Interviewer: The target is an acyl-CoA dehydrogenase family protein from Paraburkholderia: MTHEVDRMLDEIRKLAPSIRTRAAEIEAARRMPSDLVETLKAIGIYRMFVPRSHGGMELDLPKGLRVIVELAKIDGSLGWTAMIASGSALIASLLNIRTYDQVYEGGPDVILAGSS

The starting design is a 93-residue minibinder: SDFGSPRDIAIVKYALYNFFKEAFGKKKSEEIEEAFAVFDKFAEKAKELNELLEEGADDEEIRKVYREAGELFLEFLERLLDIMEKKEAEENS

Predicted structure:
């Protein structure tokens, strides 16, 4: 578990110079560039809180927050978009672990959008 | 899509707020309220950012609000980590 966090933090730190160089591009694009999203996905950012049974890392909140903080230090929108995108898994985990299978039957990147 | 819809931001707030109130609310209620007041400021800035983007506002105005939202979000996260880290210090009391 700690090894996965340390690996992700290391990979994020290696990306930091290139992300900072691209800050104007991110702002002008008005969204996260798709190649950056694919890189973050490969690191595991969007499956941090997903159970291992569904292809995730099953990180607890403190460990996941350390990773999100590291993203936010580079560029705040990296942090908050990662939190929002990973929030579906977090919400399912925090609210009801037994309904988790129903929520994530289609894969780890499901977003719990909706009124309830 | 965009930098987070108001709905998605509210859902994240709800889940985190309830978690922190249940886990730490008896001893850390003020710290939790202060952290989530910062989150509310972030949410206001994120909404402002989305509106400016939709209006086609000046790049400098967009960049300023973008940075402000990011700084508020980071402050929120640091406050949450502080609440969780202080749990270990309380084991000594």
């Amino acid at each position: 578990m700690t090894h996965e966090v340390d690996r992700m933090l290391d990979e994020i730190r290696k990306l930091a110079p290139s992300i900072r160089t691209r800050a104007a591009e991110i702002e002008a694009a008005r969204r996260m560039p798709s190649d950056l999203v694919e890189t973050l996905k490969a690191i595991g950012i969007y499956r941090m809180f997903v159970p291992r049974s569904h292809g995730g890392m099953e990180l607890d909140l403190p460990k996941g927050l350390r990773v999100i903080v590291e993203l936010a230090k580079i560029d705040g929108s990296l942090g908050w978009t990662a939190m929002i995108a990973s929030g579906s898994a977090l919400i399912a985990s925090l609210l009801n672990i037994r309904t988790y299978d129903q929520v994530y039957e289609g894969g780890p990147d499901v977003i719990l959008a909706g009124s309830s | 899509s965009d930098f987070g819809s108001p709905r998605d931001i509210a859902i994240v707030k709800y889940a985190l707020y309830n978690f922190f109130k249940e886990a730490f609310g008896k001893k850390k209620s003020e710290e939790i309220e202060e952290a989530f007041a910062v989150f509310d400021k972030f949410a206001e800035k994120a909404k402002e950012l989305n509106e400016l983007l939709e209006e086609g506002a000046d790049d400098e105005e967009i960049r300023k609000v973008y940075r402000e939202a990011g700084e508020l979000f980071l402050e929120f996260l640091e406050r949450l980590l502080d609440i969780m880290e202080k749990k270990e210090a309380e084991e000594n009391s």

Where do they meet?

Designer: The binder's three helices and opening loop cover a largely helical site. The target offers a hydrophobic stretch from L61 to L94, including W80 and M83, with polar E27, R30 and D75 alongside. Every structure and binding effect here is computed, not measured. Changes are always in the binder, and each variant is compared with the parent, the best design so far.

Interviewer: How would binding shift with I11A/F73W?

Designer: It would probably weaken sharply. In helix 1, alanine hardly reaches the target's I91, which I11 rests against. In helix 3, tryptophan keeps F73's partners, the target's G79, W80 and M83. Lost hydrophobic contact or extra bulk could be responsible.

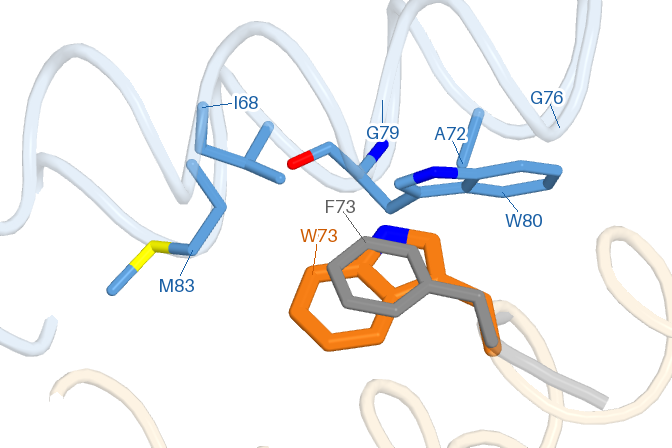
F73W near target G79, W80 and M83, with the old side chain gray, the new orange and the target blue. Throughout, dashed lines are the polar contacts of just the one model drawn; the discussion ignores those that don't recur across predictions.

Interviewer: What's the verdict on A15L/R63Y?

Designer: Unfavorable: weaker predicted binding. Leucine extends position 15's reach from the target's I91 to L90 and L94, but tyrosine gives up R63's salt bridge to target E27. Either that loss or crowding at 15 may outweigh the added contact.

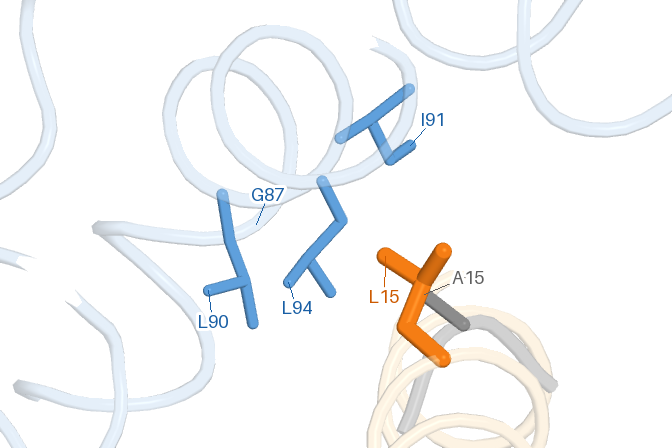
A15L beside target L90, I91 and L94.

Interviewer: Does Y66R/F73L strengthen binding?

Designer: No, predicted binding stays about the same. Arginine loses Y66's hydrogen bonds to the target's D75 and S77, and leucine keeps only W80 of F73's partners. The contacts don't explain this tolerance.

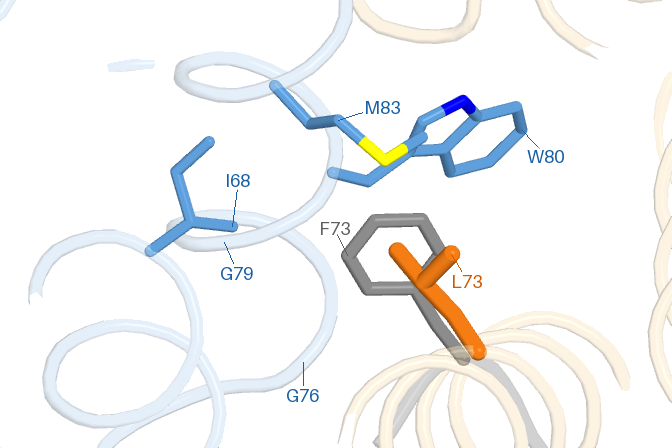
F73L near target G79, W80 and M83.

Interviewer: How would binding respond to I9S/L81Q?

Designer: It would likely weaken. Serine loses I9's marginal contact with target I84. Glutamine still meets the target's L65 and V69, but its polar amide probably suits them less than leucine does.

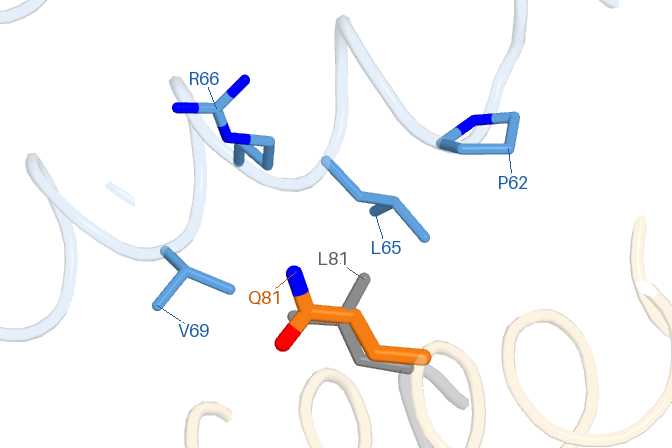
L81Q beside target L65 and V69.

Interviewer: What's the verdict on V12F/L16F?

Designer: Indifferent: no real change is predicted. F12 keeps the target's M83 and I84, while F16 keeps M83 and L90 and trades L61 for L94. The larger rings seem to fit without a net gain.

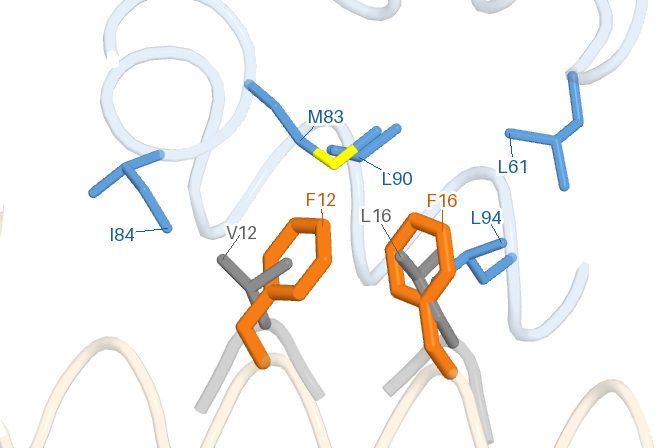
V12F and L16F among target L61, M83, I84, L90 and L94.

Interviewer: Does D59E/M84A strengthen binding?

Designer: Yes, the prediction is stronger binding, so this becomes the parent. Position 59 has no lasting target contact either way. Alanine at 84 keeps target P62 but releases L65, while the binder's I9 and V12 gain target W80. A smaller side chain may let the binder settle differently, though neither change is isolated.

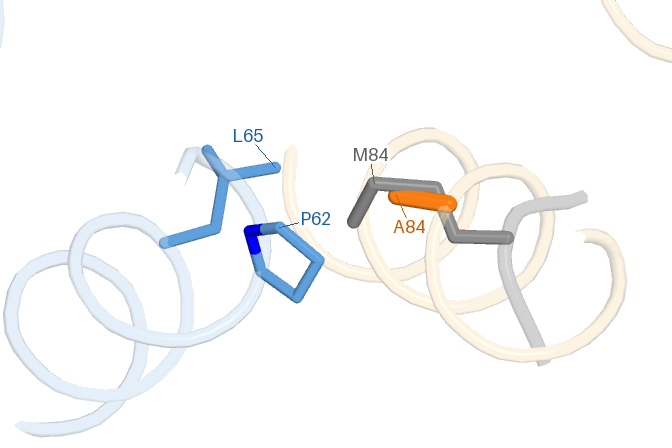
M84A beside target P62 and L65.

Interviewer: What would G4L/N50Q do?

Designer: Binding would likely weaken. Leucine in the opening loop presses against target W80, but glutamine in helix 2 loses N50's hydrogen bond to target R30. The binder shifts, and its I9 and V12 leave W80.

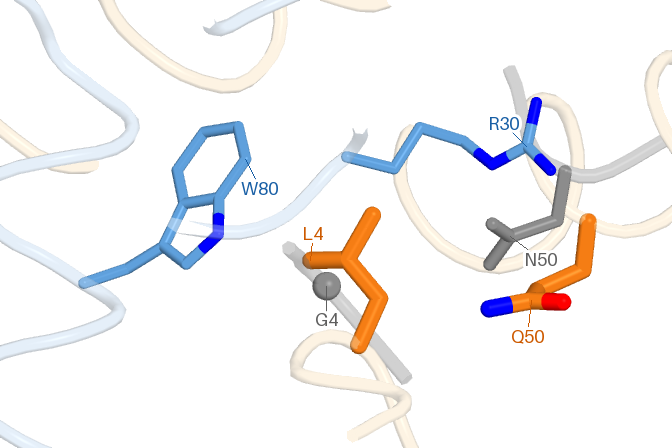
G4L and N50Q near target R30 and W80.

Interviewer: What's the verdict on R63I/A84F?

Designer: Unfavorable: binding is expected to weaken. Isoleucine touches target E27 but cannot form a salt bridge. Phenylalanine adds target L61 to P62, and the binder moves, perhaps to accommodate the ring.

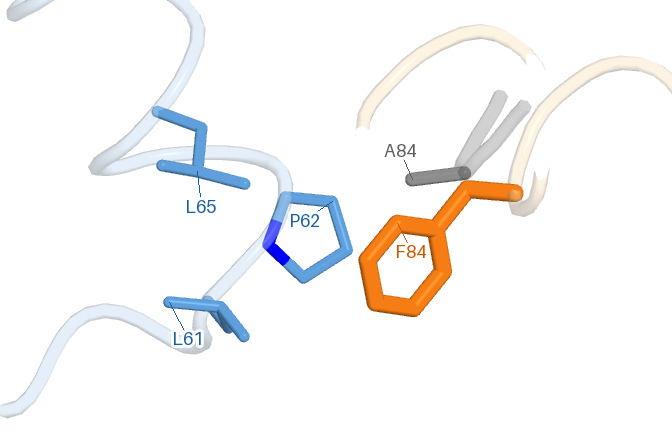
A84F near target L61, P62 and L65.

Interviewer: Does A15N strengthen binding?

Designer: Yes, predicted binding strengthens, and the change is carried forward. Asparagine rests on target I91, as alanine does, while the binder's F24 gains target L61 and its F39 gains W80. The benefit may be indirect, since the local contact doesn't explain it.

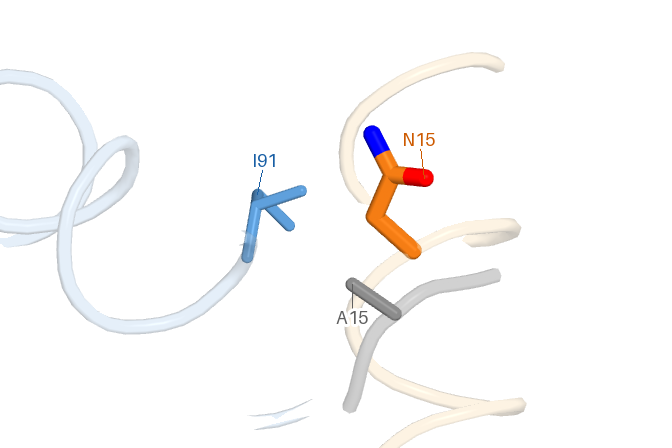
A15N beside target I91.

Interviewer: How would binding shift with D2F?

Designer: It would probably not shift. In the opening loop, aspartate touches target R30 and hydrogen-bonds to R31's backbone. Phenylalanine trades that bond for broader contact with I26, E27, R30 and R31, apparently an even exchange.

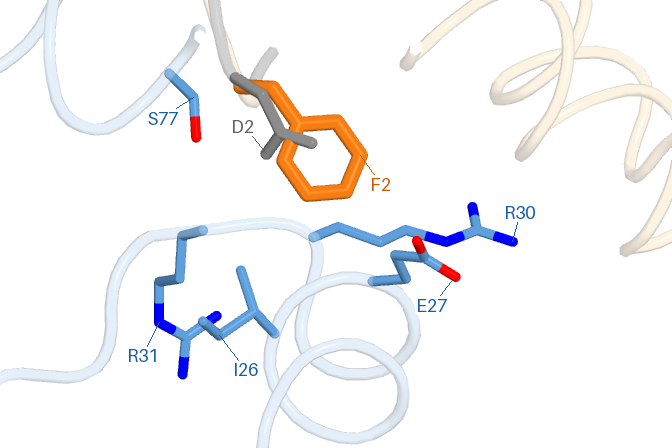
D2F near target I26, E27, R30 and R31.

Interviewer: What's the verdict on L80A/E85D?

Designer: Unfavorable: much weaker predicted binding. Position 80 only grazes target L65 either way, but the shorter aspartate loses E85's salt bridge to target R66, and the binder shifts. Reach may matter as well as charge, though L80 could also be supporting the binder's fold.

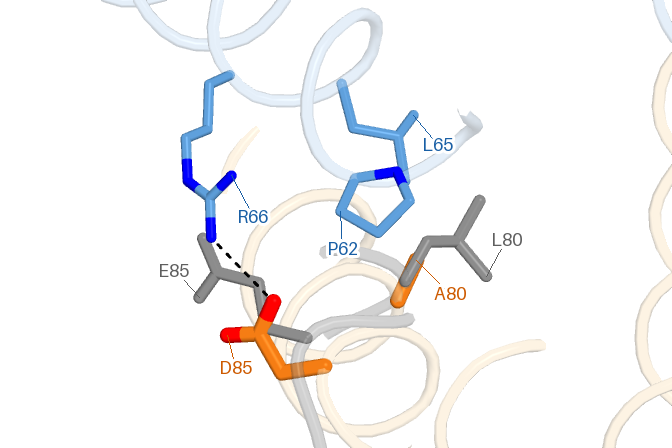
L80A and E85D near target L65 and R66.

Interviewer: Does L16R/F19K strengthen binding?

Designer: No, modelled binding gets far weaker. Arginine swaps L16's contact with target M83 for a hydrogen bond to S86's backbone. Lysine gives up F19's hold on target L61 and L94, and the binder is displaced. Two positive charges probably suit this oily surface poorly.

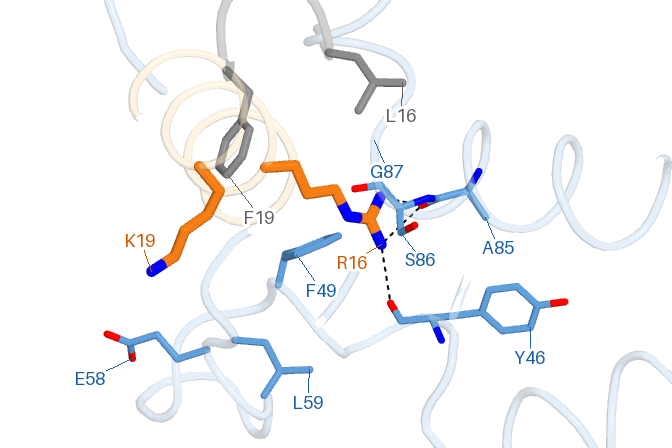
L16R and F19K near target E58, L59 and S86, with the old binder laid onto the new pose.

Interviewer: How would L81Q alone affect binding?

Designer: It would likely weaken greatly. In this parent, L81 lies against the target's P62, L65 and R66. Glutamine touches only V69, and the binder shifts, pulling its I9 and V12 off target W80. That suggests leucine is a hydrophobic anchor here.

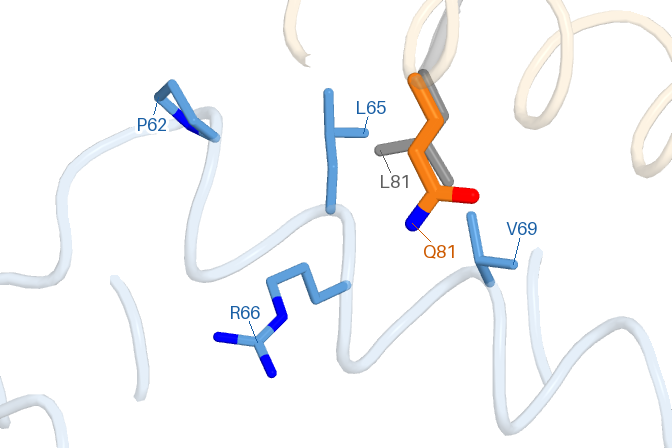
L81Q among target P62, L65, R66 and V69.

Interviewer: What's the verdict on K64R/Y66K?

Designer: Indifferent: predicted binding holds level. Position 64 makes no persistent target contact before or after. Lysine merely brushes the target's E27, D75 and S77, so tyrosine's hydrogen bonds again look dispensable.

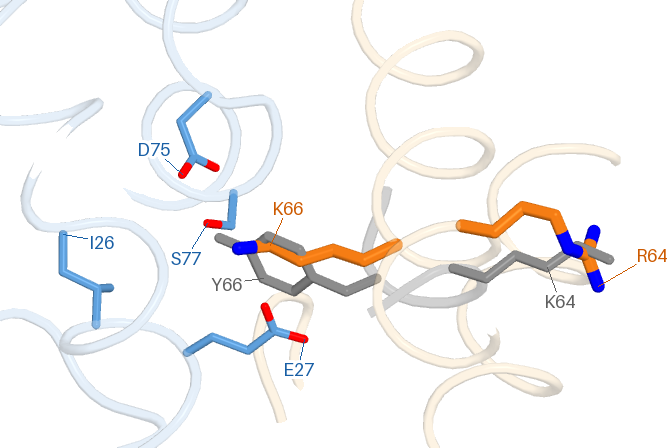
K64R and Y66K near target E27, D75 and S77.

Interviewer: Does Y66F/L77Y strengthen binding?

Designer: No, the prediction is far weaker, and the binder's placement is too uncertain to read contacts. Phenylalanine removes Y66's hydroxyl, while tyrosine enlarges a leucine lying against target I68. Since other variants tolerate losing Y66, I suspect L77Y, but cannot separate them.

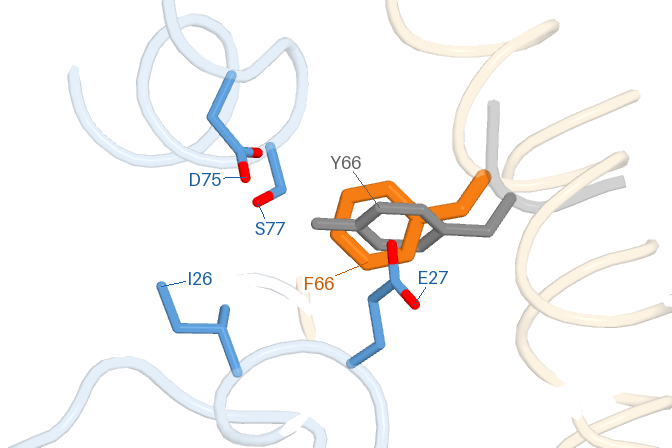
Y66F near target E27, D75 and S77.

Interviewer: How would binding shift with V12Y/F73Q?

Designer: It would likely weaken. Tyrosine adds the target's M83 and I84 to W80, with a hydrogen bond to M83's backbone. Glutamine bonds to the backbone of target G76 and W80 but loses F73's contact with G79 and M83. New hydrogen bonds may not repay burying polar groups.

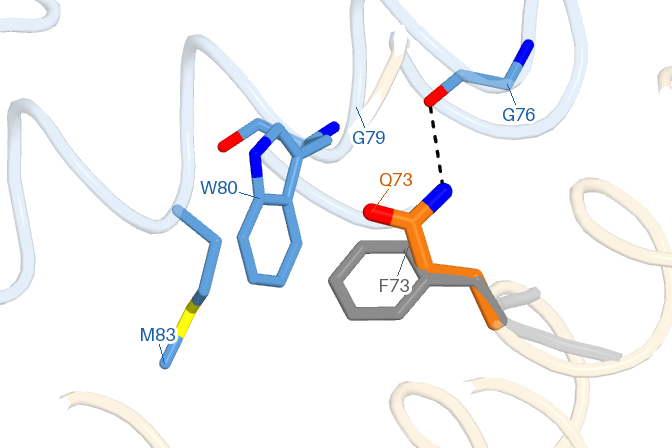
F73Q among target G76, G79, W80 and M83.

Interviewer: What's the verdict on D2N/R63L?

Designer: Indifferent: little change is expected. Asparagine hydrogen-bonds to the backbone of target I26 and M32 as well as R31, but the binder's F3 loses its backbone bond to target W80. Leucine rests on target E27, which R63 scarcely reaches in this parent, so there may be little to lose.

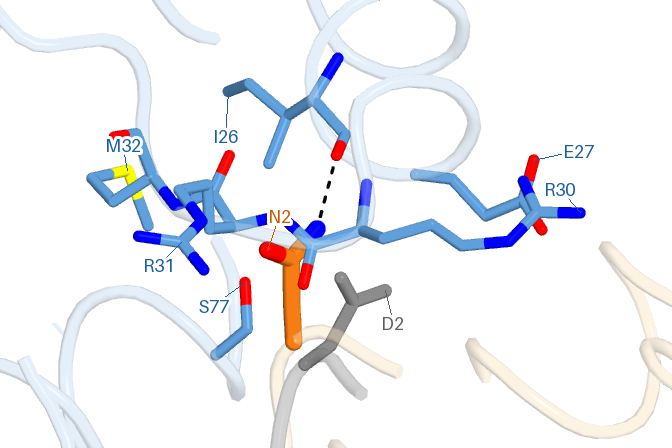
D2N near target I26, R31 and M32.

Interviewer: Does D8E/L16F strengthen binding?

Designer: Yes, it is predicted to, and both changes are kept. Glutamate just reaches target G114, where aspartate has no regular partner. Phenylalanine extends from target M83 to G87 and I91, and the binder's F20 and L77 gain M83. Fuller hydrophobic packing is plausible, but L16F gives no gain alongside V12F in the starting design, so context seems to matter.

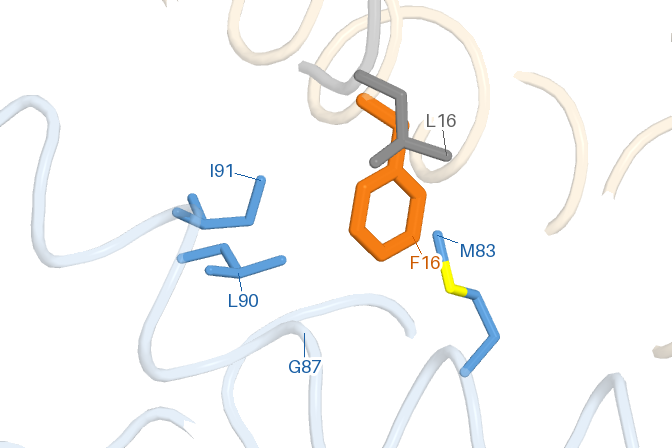
L16F beside target M83, G87 and I91.

Interviewer: Which design is best overall?

Designer: That last variant, carrying D8E/A15N/L16F/D59E/M84A: SDFGSPREIAIVKYNFYNFFKEAFGKKKSEEIEEAFAVFDKFAEKAKELNELLEEGADEEEIRKVYREAGELFLEFLERLLDIAEKKEAEENS

Its predicted binding is far stronger than the starting design's, and its interface is modelled with confidence.

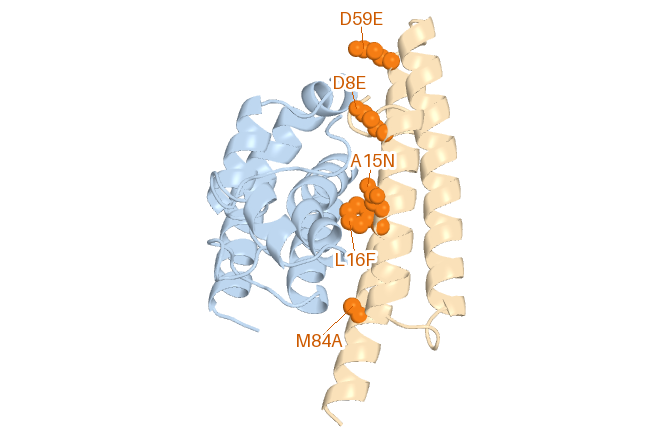
The final complex, with the target pale blue, the binder pale orange and side chains that differ from the start as orange spheres.

Interviewer: So what does this target want from a binder?

Designer: The predictions favor broad hydrophobic coverage. The binder's F3, I9, V12, F39, F42 and F73 surround target W80, while its F16, F19, F20 and L77 cover the patch formed by L61, I68, M83, I91 and L94. The clearest single-change evidence supports leucine at binder position 81, against target L65, and asparagine over alanine at 15.

Paired changes more tentatively favor a small side chain at 84, phenylalanine or leucine at 73, and glutamate at 85 to reach target R66. The binder's R63 and R67 pair with target E27, though 63 can tolerate leucine, and positions 2 and 66 accept varied chemistry.

The predictions argue against glutamine at 81 and, less directly, positive charges at 16 and 19, tyrosine at 77, and trading hydrophobic contact for hydrogen bonds. Extra contacts alone do not reliably improve predicted binding.